# Nanobody substitutions against a DUF6794 domain-containing protein

The target was a DUF6794 domain-containing protein from unclassified Xanthomonadaceae.

Target sequence: MTWPRNVDKAVKRLLETLSAEEQEKIRVIPEDDLAGLHFGLGLWIRNEFGLWRGNRALSDSMCKEIYCHPDDLSGRIIRATWYQLQQQPATPEVP

Starting nanobody, numbered sequentially along the chain: EVQLVESGGGLVRAGGSLRLSCAASLRTFDSKTKLLGWFRQDPGKEREFVAAILLRSGATSYPDSVKGRFTISKDNARNAVYLQMNNLKPEDTAVYYCAVSFTFNILNLEENYWGQGTQVTVSS

Modelled complex:
């Protein structure tokens, strides 16, 4: 398993996986609407980053509680990714 | 071209079960498809998310309103997506739609490809 071990690496891995078009679609989502990604991108994150299969390094990097649910952890990764996208110029999309 | 045709809807009493099917065009499962899903809709309202499945891994996700009662599945050989609905309640009454997303944002309704819908009616 080559799961990312902290939130910064998770965000990097996610941005490397998403196309420029997919990144732009995320960039333009209002922060209060990011929960809409829970059942798609969040599902992908929970499955591919091992949040249900014991990636404690990643979980502990984001969670100071005794337990954080993978649904919440994937949401934190999505929000961190969104914040990083706000710090970049929008990428032009070409059909 | 993505074509989706739902079937299996009907009238059922509360507590009953239905199985919805979605026949997808031949290349839907060979394409850049990321997610398959089911939505439902009351007249005059937006489509409500019901279930999603990742095409590659088969992992599933559900909102709390149906978790434990509904199961999404797929059959790659038949290019089909299914929704098993158990312990149905009157509030599950709606038109149910199959959806395909080429992105990881299945809740971006305008980017999804849709079937025509199938009516599910749950009587008390």
């Amino acid at each position: 398993m080559t799961w990312p071990r902290n939130v910064d690496k998770a965000v990097k891995r996610l941005l490397e996986t998403l196309s420029a078009e997919e990144q732009e679609k995320i960039r333009v989502i209002p922060e209060d609407d990011l929960a809409g990604l829970h059942f798609g991108l969040g599902l992908w994150i929970r499955n591919e980053f091992g949040l249900w299969r014991g990636n404690r390094a990643l979980s502990d990097s984001m969670c100071k509680e005794i337990y954080c649910h993978p649904d919440d952890l994937s949401g934190r990764i999505i929000r961190a990714t969104w914040y990083q996208l706000q710090q970049q110029p929008a990428t032009p999309e070409v059909p | 071209e993505v074509q989706l045709v739902e079937s299996g809807g009907g009238l059922v009493r509360a507590g009953g079960s239905l199985r919805l099917s979605c026949a997808a065009s031949l290349r839907t499962f060979d394409s850049k498809t990321k997610l398959l899903g089911w939505f439902r809709q009351d007249p005059g309202k937006e489509r409500e998310f019901v279930a999603a499945i990742l095409l590659r891994s088969g992992a599933t996700s559900y909102p709390d309103s149906v978790k434990g009662r509904f199961t999404i599945s797929k059959d790659n050989a038949r290019n089909a997506v299914y929704l098993q609905m158990n312990n149905l309640k009157p509030e599950d009454t709606a038109v149910y739609y199959c959806a395909v997303s080429f992105t990881f944002n299945i809740l971006n309704l305008e980017e999804n490809y849709w079937g025509q819908g199938t009516q599910v009616t749950v009587s008390s």

All structures and binding effects described here came from prediction rather than measurement.

## A59G

The first mutant replaced Ala59 in the nanobody's CDR2 with glycine. The starting design had no reliable placement on the target, so the alanine had no assignable contacts. The substitution was predicted to be deleterious, and the starting design remained the parent. The mutant was also unplaced, leaving no contacts to explain the result.

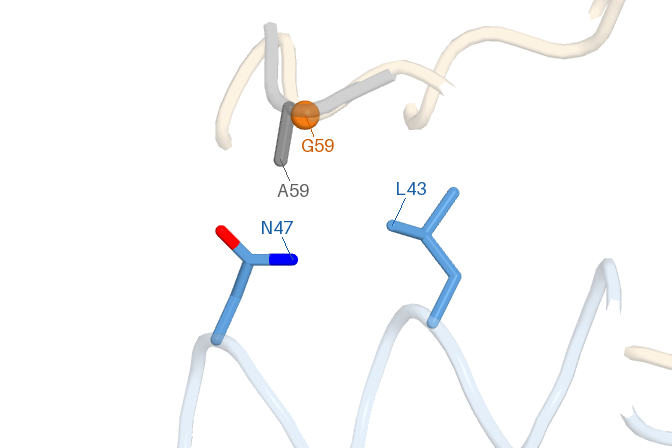
A59G, with the old side chain in gray, the new one in orange and target residues Leu43 and Asn47 in blue. The close-ups each come from a single predicted structure, whose polar contacts are dashed; the text follows the consensus of the predictions, so the two can differ.

## T60S

Thr60, the next CDR2 residue, likewise had no known partner. With serine there, the mutant was expected to be a stronger binder and became the parent. A defined complex now emerged, with Ser60 grazing the target's Leu43. Serine keeps the hydroxyl but drops a methyl group, which may have let the loop settle, although so light a contact explained little.

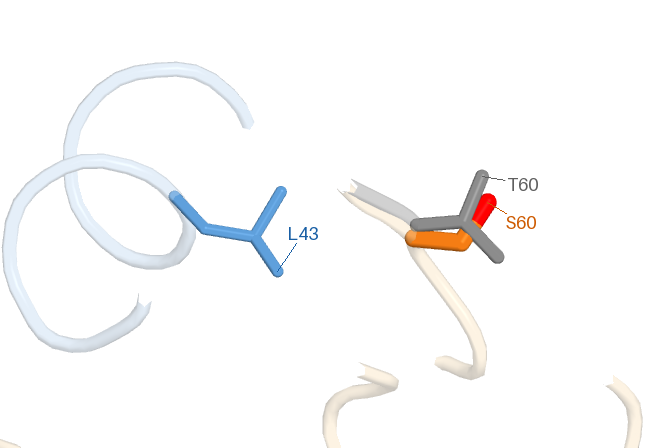
T60S beside target Leu43.

## S60N/F104R

This mutant changed Ser60, which brushed target Leu43, and Phe104 in CDR3. The phenylalanine lay against the target's Leu18, Leu41 and Trp44, and formed a backbone-to-backbone hydrogen bond with Leu41. The pair was predicted to be strongly deleterious, and the binding mode became uncertain. Putting charged arginine into a hydrophobic patch was a plausible cause, but Asn60 may have contributed.

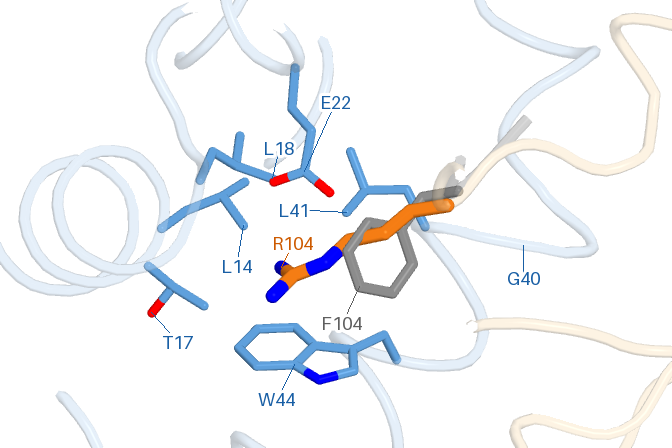
F104R, with the mutant laid onto the parent's pose, among target Leu18, Leu41, Trp44 and nearby residues.

## L54I/F102Y

In the parent, CDR2 Leu54 rested on target Leu43 and Trp44, while CDR3 Phe102 only skimmed target Glu22. Substituting both gave what was expected to be a much weaker binder. No dependable complex was modelled. Isoleucine branches closer to the backbone than leucine and may have fitted poorly, though its effect could not be separated from that of the added tyrosine hydroxyl.

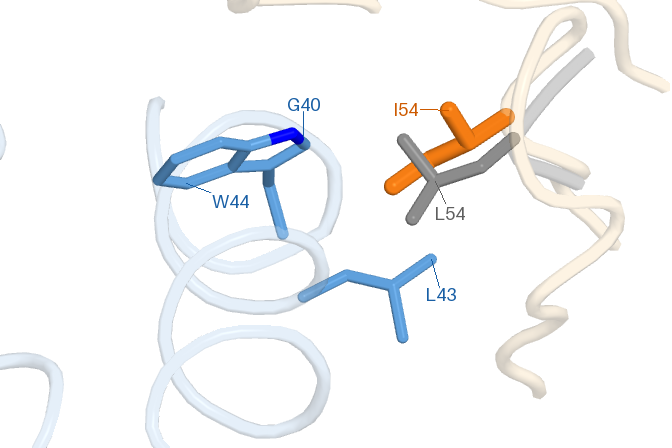
L54I near target Gly40, Leu43 and Trp44.

## S57P/S61A

Two CDR2 serines were replaced: Ser57, hydrogen-bonded to target Asn47, and Ser61, which sat against target Leu43. The combination was predicted to be neutral and was not kept. Pro57 lost the hydrogen bond and only brushed Asn47 and Glu48, whereas Ala61 packed against both Phe39 and Leu43. The nanobody's Ala59 also gained contact with Leu43, so extra packing may have offset the lost bond.

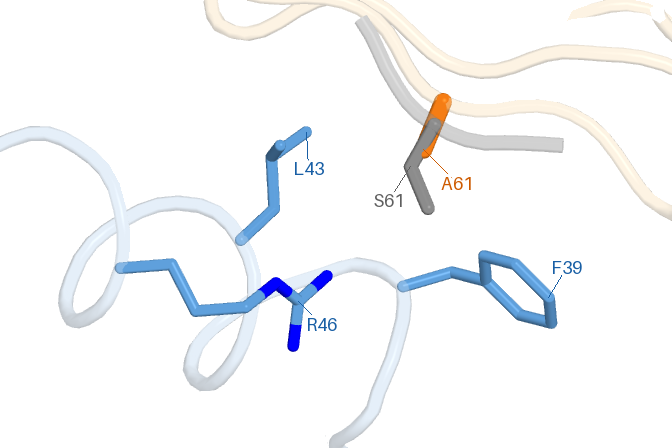
S61A with target Phe39, Leu43 and Arg46.

## E111I

Glu111 in CDR3 formed a salt bridge with the target's Lys25. Its replacement by isoleucine was predicted to be highly deleterious. The nanobody no longer had a settled position. A hydrocarbon side chain cannot pair with lysine's positive charge, which suggested that the bridge helped anchor CDR3.

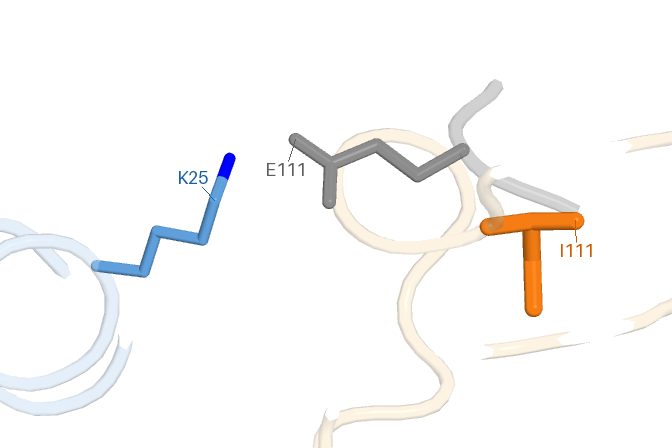
E111I and target Lys25.

## T103I

CDR3 Thr103 made only glancing contact with target Lys25. The isoleucine mutant was expected to be a weaker binder than the parent, and it could not be placed reliably. Both residues are beta-branched, so the added bulk or the missing hydroxyl may have mattered, but the old contact was too light to say.

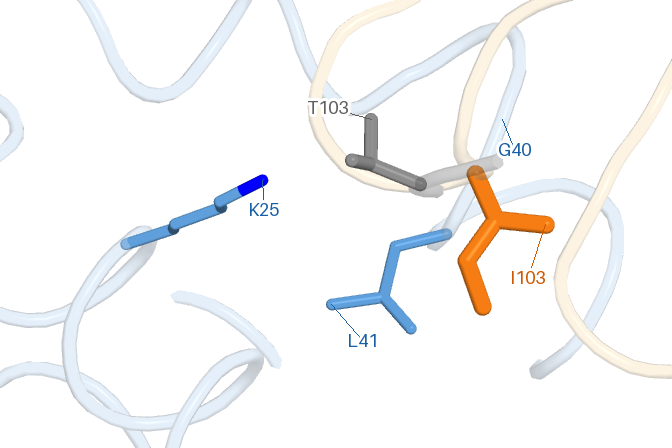
T103I, with the mutant superposed on the parent's pose, near target Lys25, Gly40 and Leu41.

## L35V/F102Y

This mutant shortened CDR1 Leu35, which lay over target Gly40, and added a hydroxyl to Phe102, at the fringe of target Glu22. Together the substitutions were predicted to be deleterious. The modelled complex became uncertain. Glycine leaves the target's backbone exposed, and valine may have been too short to cover it. However, F102Y had now appeared in two unfavorable pairs and could have shared responsibility.

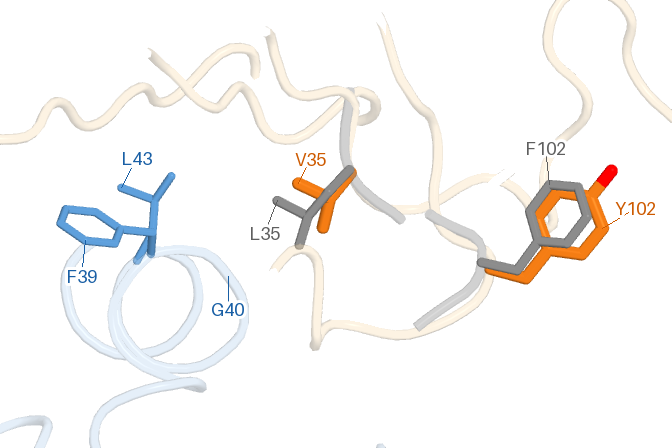
L35V/F102Y, with target Phe39, Gly40 and Leu43 drawn.

## S61W

Ser61, in contact with target Leu43, was exchanged for tryptophan. A much weaker binder was expected. The mutant had no well-defined orientation, possibly because the large, rigid indole could not fit where serine and alanine had.

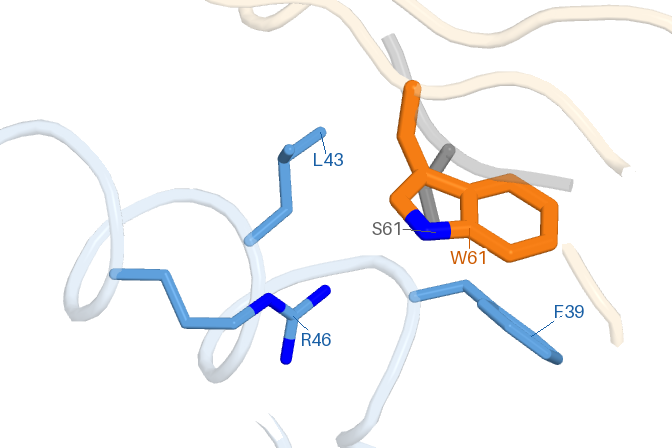
S61W near target Phe39, Leu43 and Arg46.

## L35A/S57G

Here the nanobody's Leu35, which covered target Gly40, and Ser57, which hydrogen-bonded to target Asn47, were both trimmed. The prediction was strongly deleterious, and no trustworthy complex remained. Ser57 had already been replaced in a neutral mutant, which pointed tentatively to lost Leu35 packing, although glycine could also have loosened CDR2.

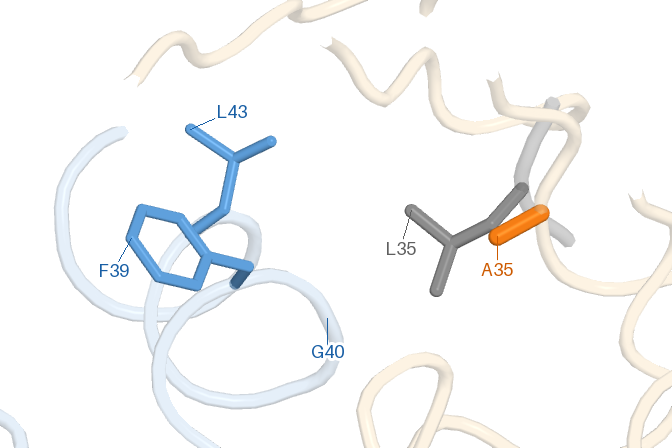
L35A facing target Phe39, Gly40 and Leu43.

## S61D

Ser61, still resting against target Leu43, was next changed to aspartate. This was predicted to be strongly beneficial, and the mutant became the parent, carrying T60S/S61D. Asp61 packed against the target's Phe39 and Leu43 and formed a salt bridge with Arg46. It also lay near the target's negatively charged Asp71, but pairing a compact carboxylate with the arginine apparently outweighed that repulsion.

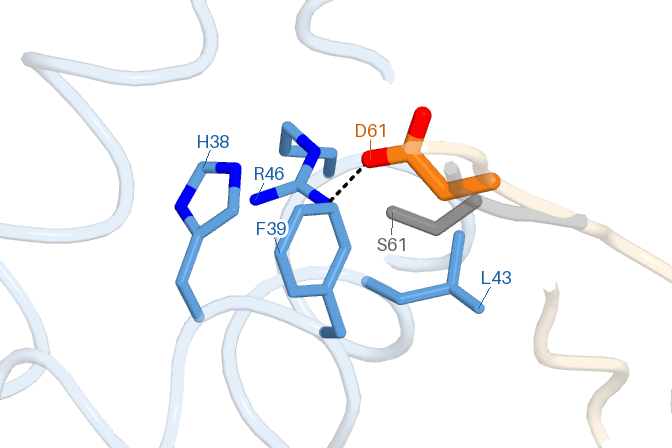
S61D among target His38, Phe39, Leu43 and Arg46.

## D61L

Leucine replaced the nanobody's Asp61, which had bridged to target Arg46 and touched Phe39 and Leu43. Relative to the new parent, this mutant was expected to be a far weaker binder. Its placement was unresolved. Leucine branches like aspartate but has no charge, so hydrophobic contact seemed unable to stand in for the salt bridge.

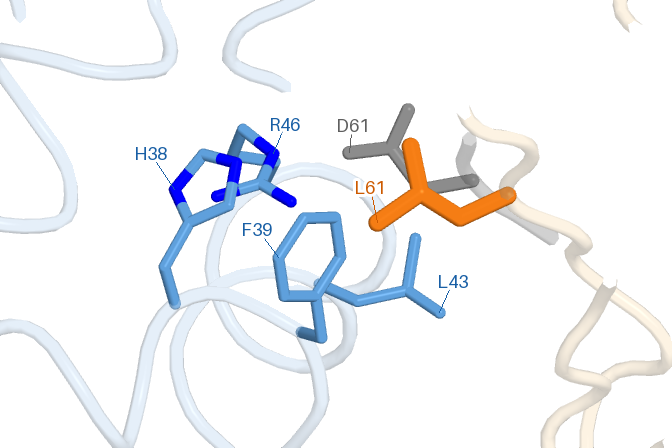
D61L with target His38, Phe39, Leu43 and Arg46.

## A59M

In this parent, CDR2 Ala59 sat against target Asn47. Lengthening it to methionine was predicted to be highly deleterious. Met59 nonetheless reached both Leu43 and Asn47, and the nanobody's Phe104 gained contact with target Gly40. These additions did not explain the loss, though the longer side chain may have strained a close fit.

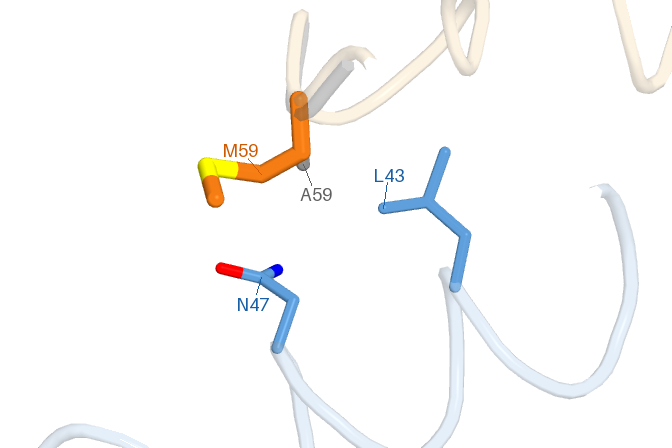
A59M beside target Leu43 and Asn47.

## L54P

The nanobody's Leu54, packed against target Leu43 and Trp44, was changed to proline. The result was expected to be a much weaker binder, and it lacked a credible docked position. Proline has less reach and constrains the backbone, so it may have disturbed CDR2 as well as the packing. As with the earlier isoleucine mutant, leucine's particular shape appeared to matter.

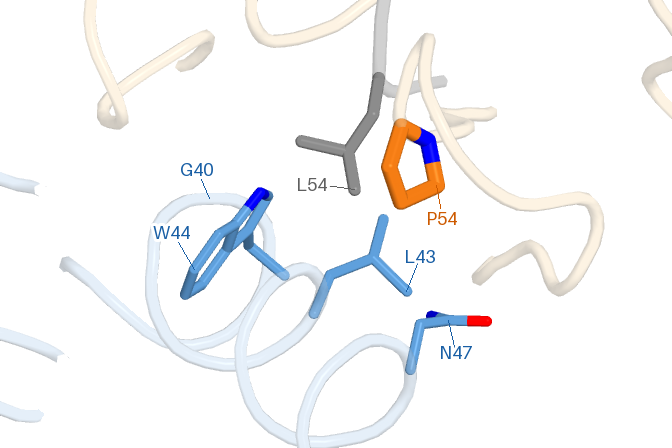
L54P near target Gly40, Leu43, Trp44 and Asn47.

## I106Y/L107H

Two adjacent CDR3 residues changed: Ile106, lightly touching target Phe39, and Leu107, lying against target Gly36. This pair was predicted to be strongly deleterious. Tyr106 only grazed Phe39 and Gly40, His107 still met Gly36, and the nanobody's Glu111 added packing against target Lys25. The contacts gave no clear cause, but the more polar rings may have suited this surface less well than aliphatic chains.

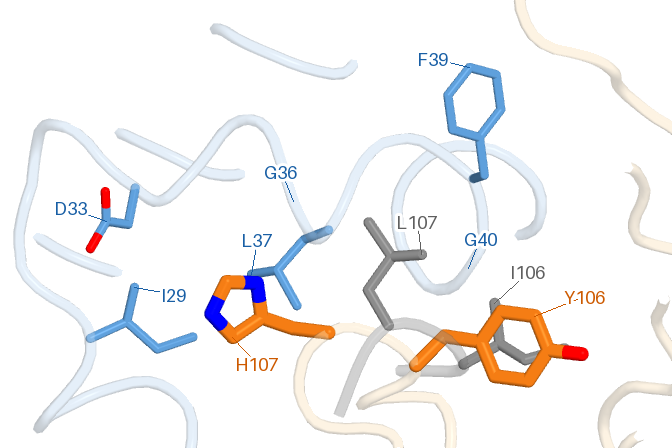
I106Y/L107H, with the parent laid onto the mutant's pose, near target Gly36, Phe39, Gly40 and their neighbors.

## D61Q

Glutamine was tried in place of Asp61, the partner of target Arg46 and a close neighbor of target Asp71. The mutant was expected to be a far weaker binder and could not be positioned with confidence. A longer, neutral amide can hydrogen-bond and avoids repelling Asp71, but that apparently did not compensate for the lost charge pair.

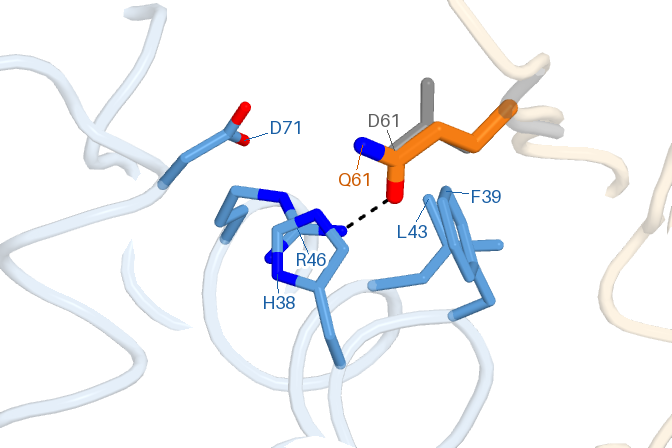
D61Q among target His38, Phe39, Leu43, Arg46 and Asp71.

## D61I

Another mutant put isoleucine at position 61, where aspartate had contacted target Phe39, Leu43 and Arg46. It was predicted to be highly deleterious. The complex stayed defined: Ile61 packed against His38, Phe39 and Leu43, and the nanobody's Leu107 also reached Phe39. The Arg46 bridge was gone, however, suggesting that it was worth more than the added packing.

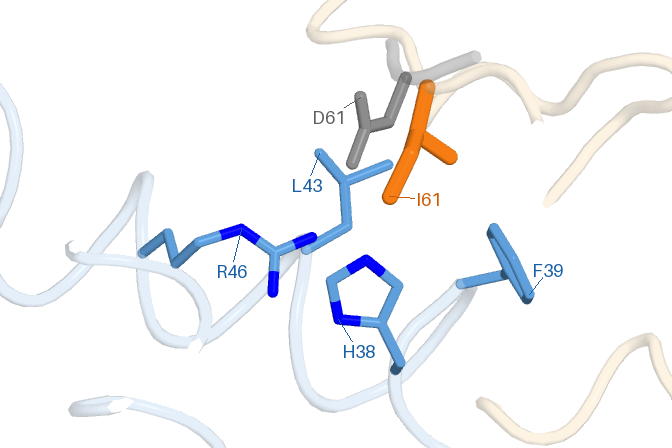
D61I with target His38, Phe39, Leu43 and Arg46.

## D61Y

Tyrosine then replaced Asp61 between target Phe39, Leu43 and Arg46. A much weaker binder was expected, and the model offered no firm placement. Like tryptophan before it, tyrosine brought a bulky ring and no negative charge to a site that seemed to favor a small acid.

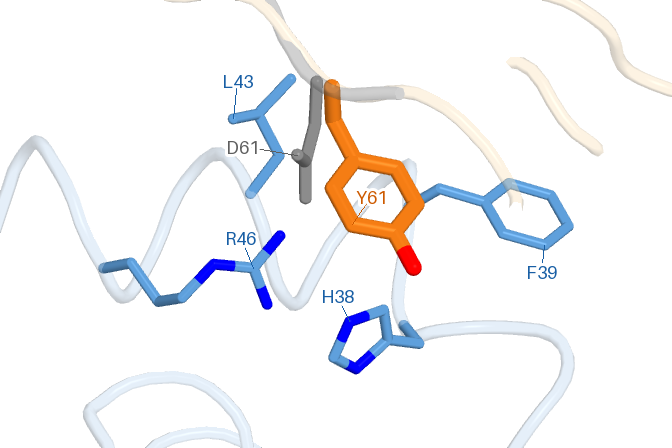
D61Y near target His38, Phe39, Leu43 and Arg46.

## A52S/N112L

This mutant changed CDR2 Ala52, in faint contact with target Phe39 and Leu43, and CDR3 Asn112, which had no consistent target partner. The pair was predicted to be beneficial, and both substitutions were kept. Ser52 hydrogen-bonded to the backbone of Phe39, while Leu112 likewise made no lasting contact. Elsewhere, the nanobody's Asp61 gained a hydrogen bond to target His38, and target Glu22 gained packing from Thr103 and a hydrogen bond from the Phe104 backbone. The new hydroxyl offered the more direct explanation, but neither substitution was tested alone.

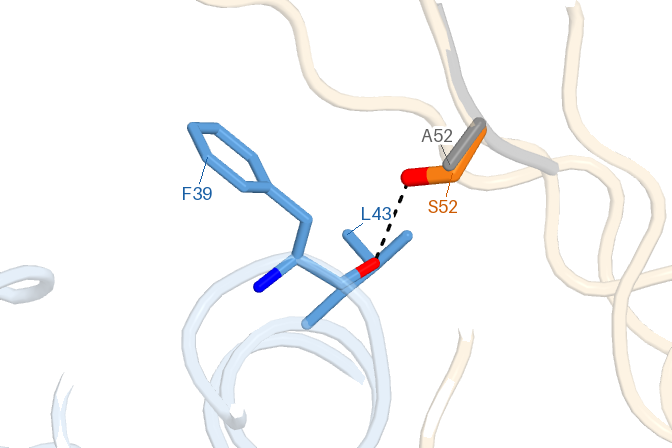
A52S beside target Phe39 and Leu43.

## The resulting design

The best design overall carried A52S/T60S/S61D/N112L. It was expected to be a much stronger binder than the starting nanobody, and its interface was modelled with confidence.

Final sequence: EVQLVESGGGLVRAGGSLRLSCAASLRTFDSKTKLLGWFRQDPGKEREFVASILLRSGASDYPDSVKGRFTISKDNARNAVYLQMNNLKPEDTAVYYCAVSFTFNILNLEELYWGQGTQVTVSS

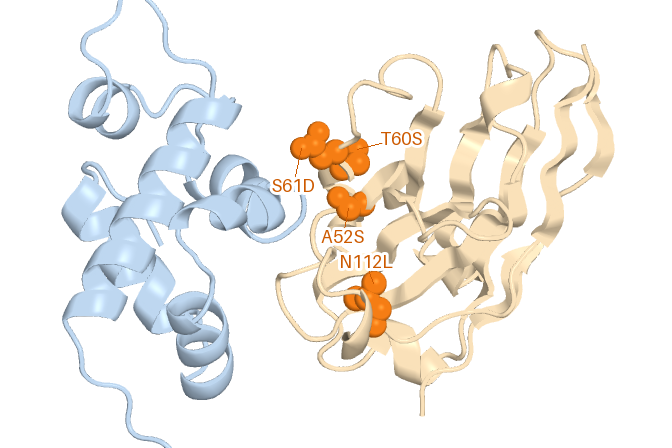
The whole final complex, with the target in pale blue, the nanobody in pale orange and the side chains that differ from the start as orange spheres.

## What the predictions favored

The predictions favored hydrophobic packing supported by well-placed charges. The nanobody's Phe104 lay against target Leu18, Leu41 and Trp44, Leu54 against Leu43 and Trp44, and Leu35 over Gly40. Ile106 and framework Phe49 met target Phe39, while Leu107 and Asn105 met Gly36 and Leu37, respectively. Mutants altering the large hydrophobic residues at 35, 54, 104, 106 or 107 all fared worse, although only L54P tested such a change alone.

The clearest preferences were for acids: aspartate at 61, facing target Arg46 and His38, and glutamate at 111, facing target Lys25. Small residues suited the nearby CDR2 positions, with serine at 60, alanine rather than glycine or methionine at 59 and, less certainly, serine at 52 to reach the target's Phe39 backbone. Threonine was preferred to isoleucine at 103, whereas Ser57's hydrogen bond to target Asn47 appeared replaceable.

The predictions argued against removing either salt bridge, putting proline at 54 or adding bulk at 59 and 61, even where a larger side chain made more contacts.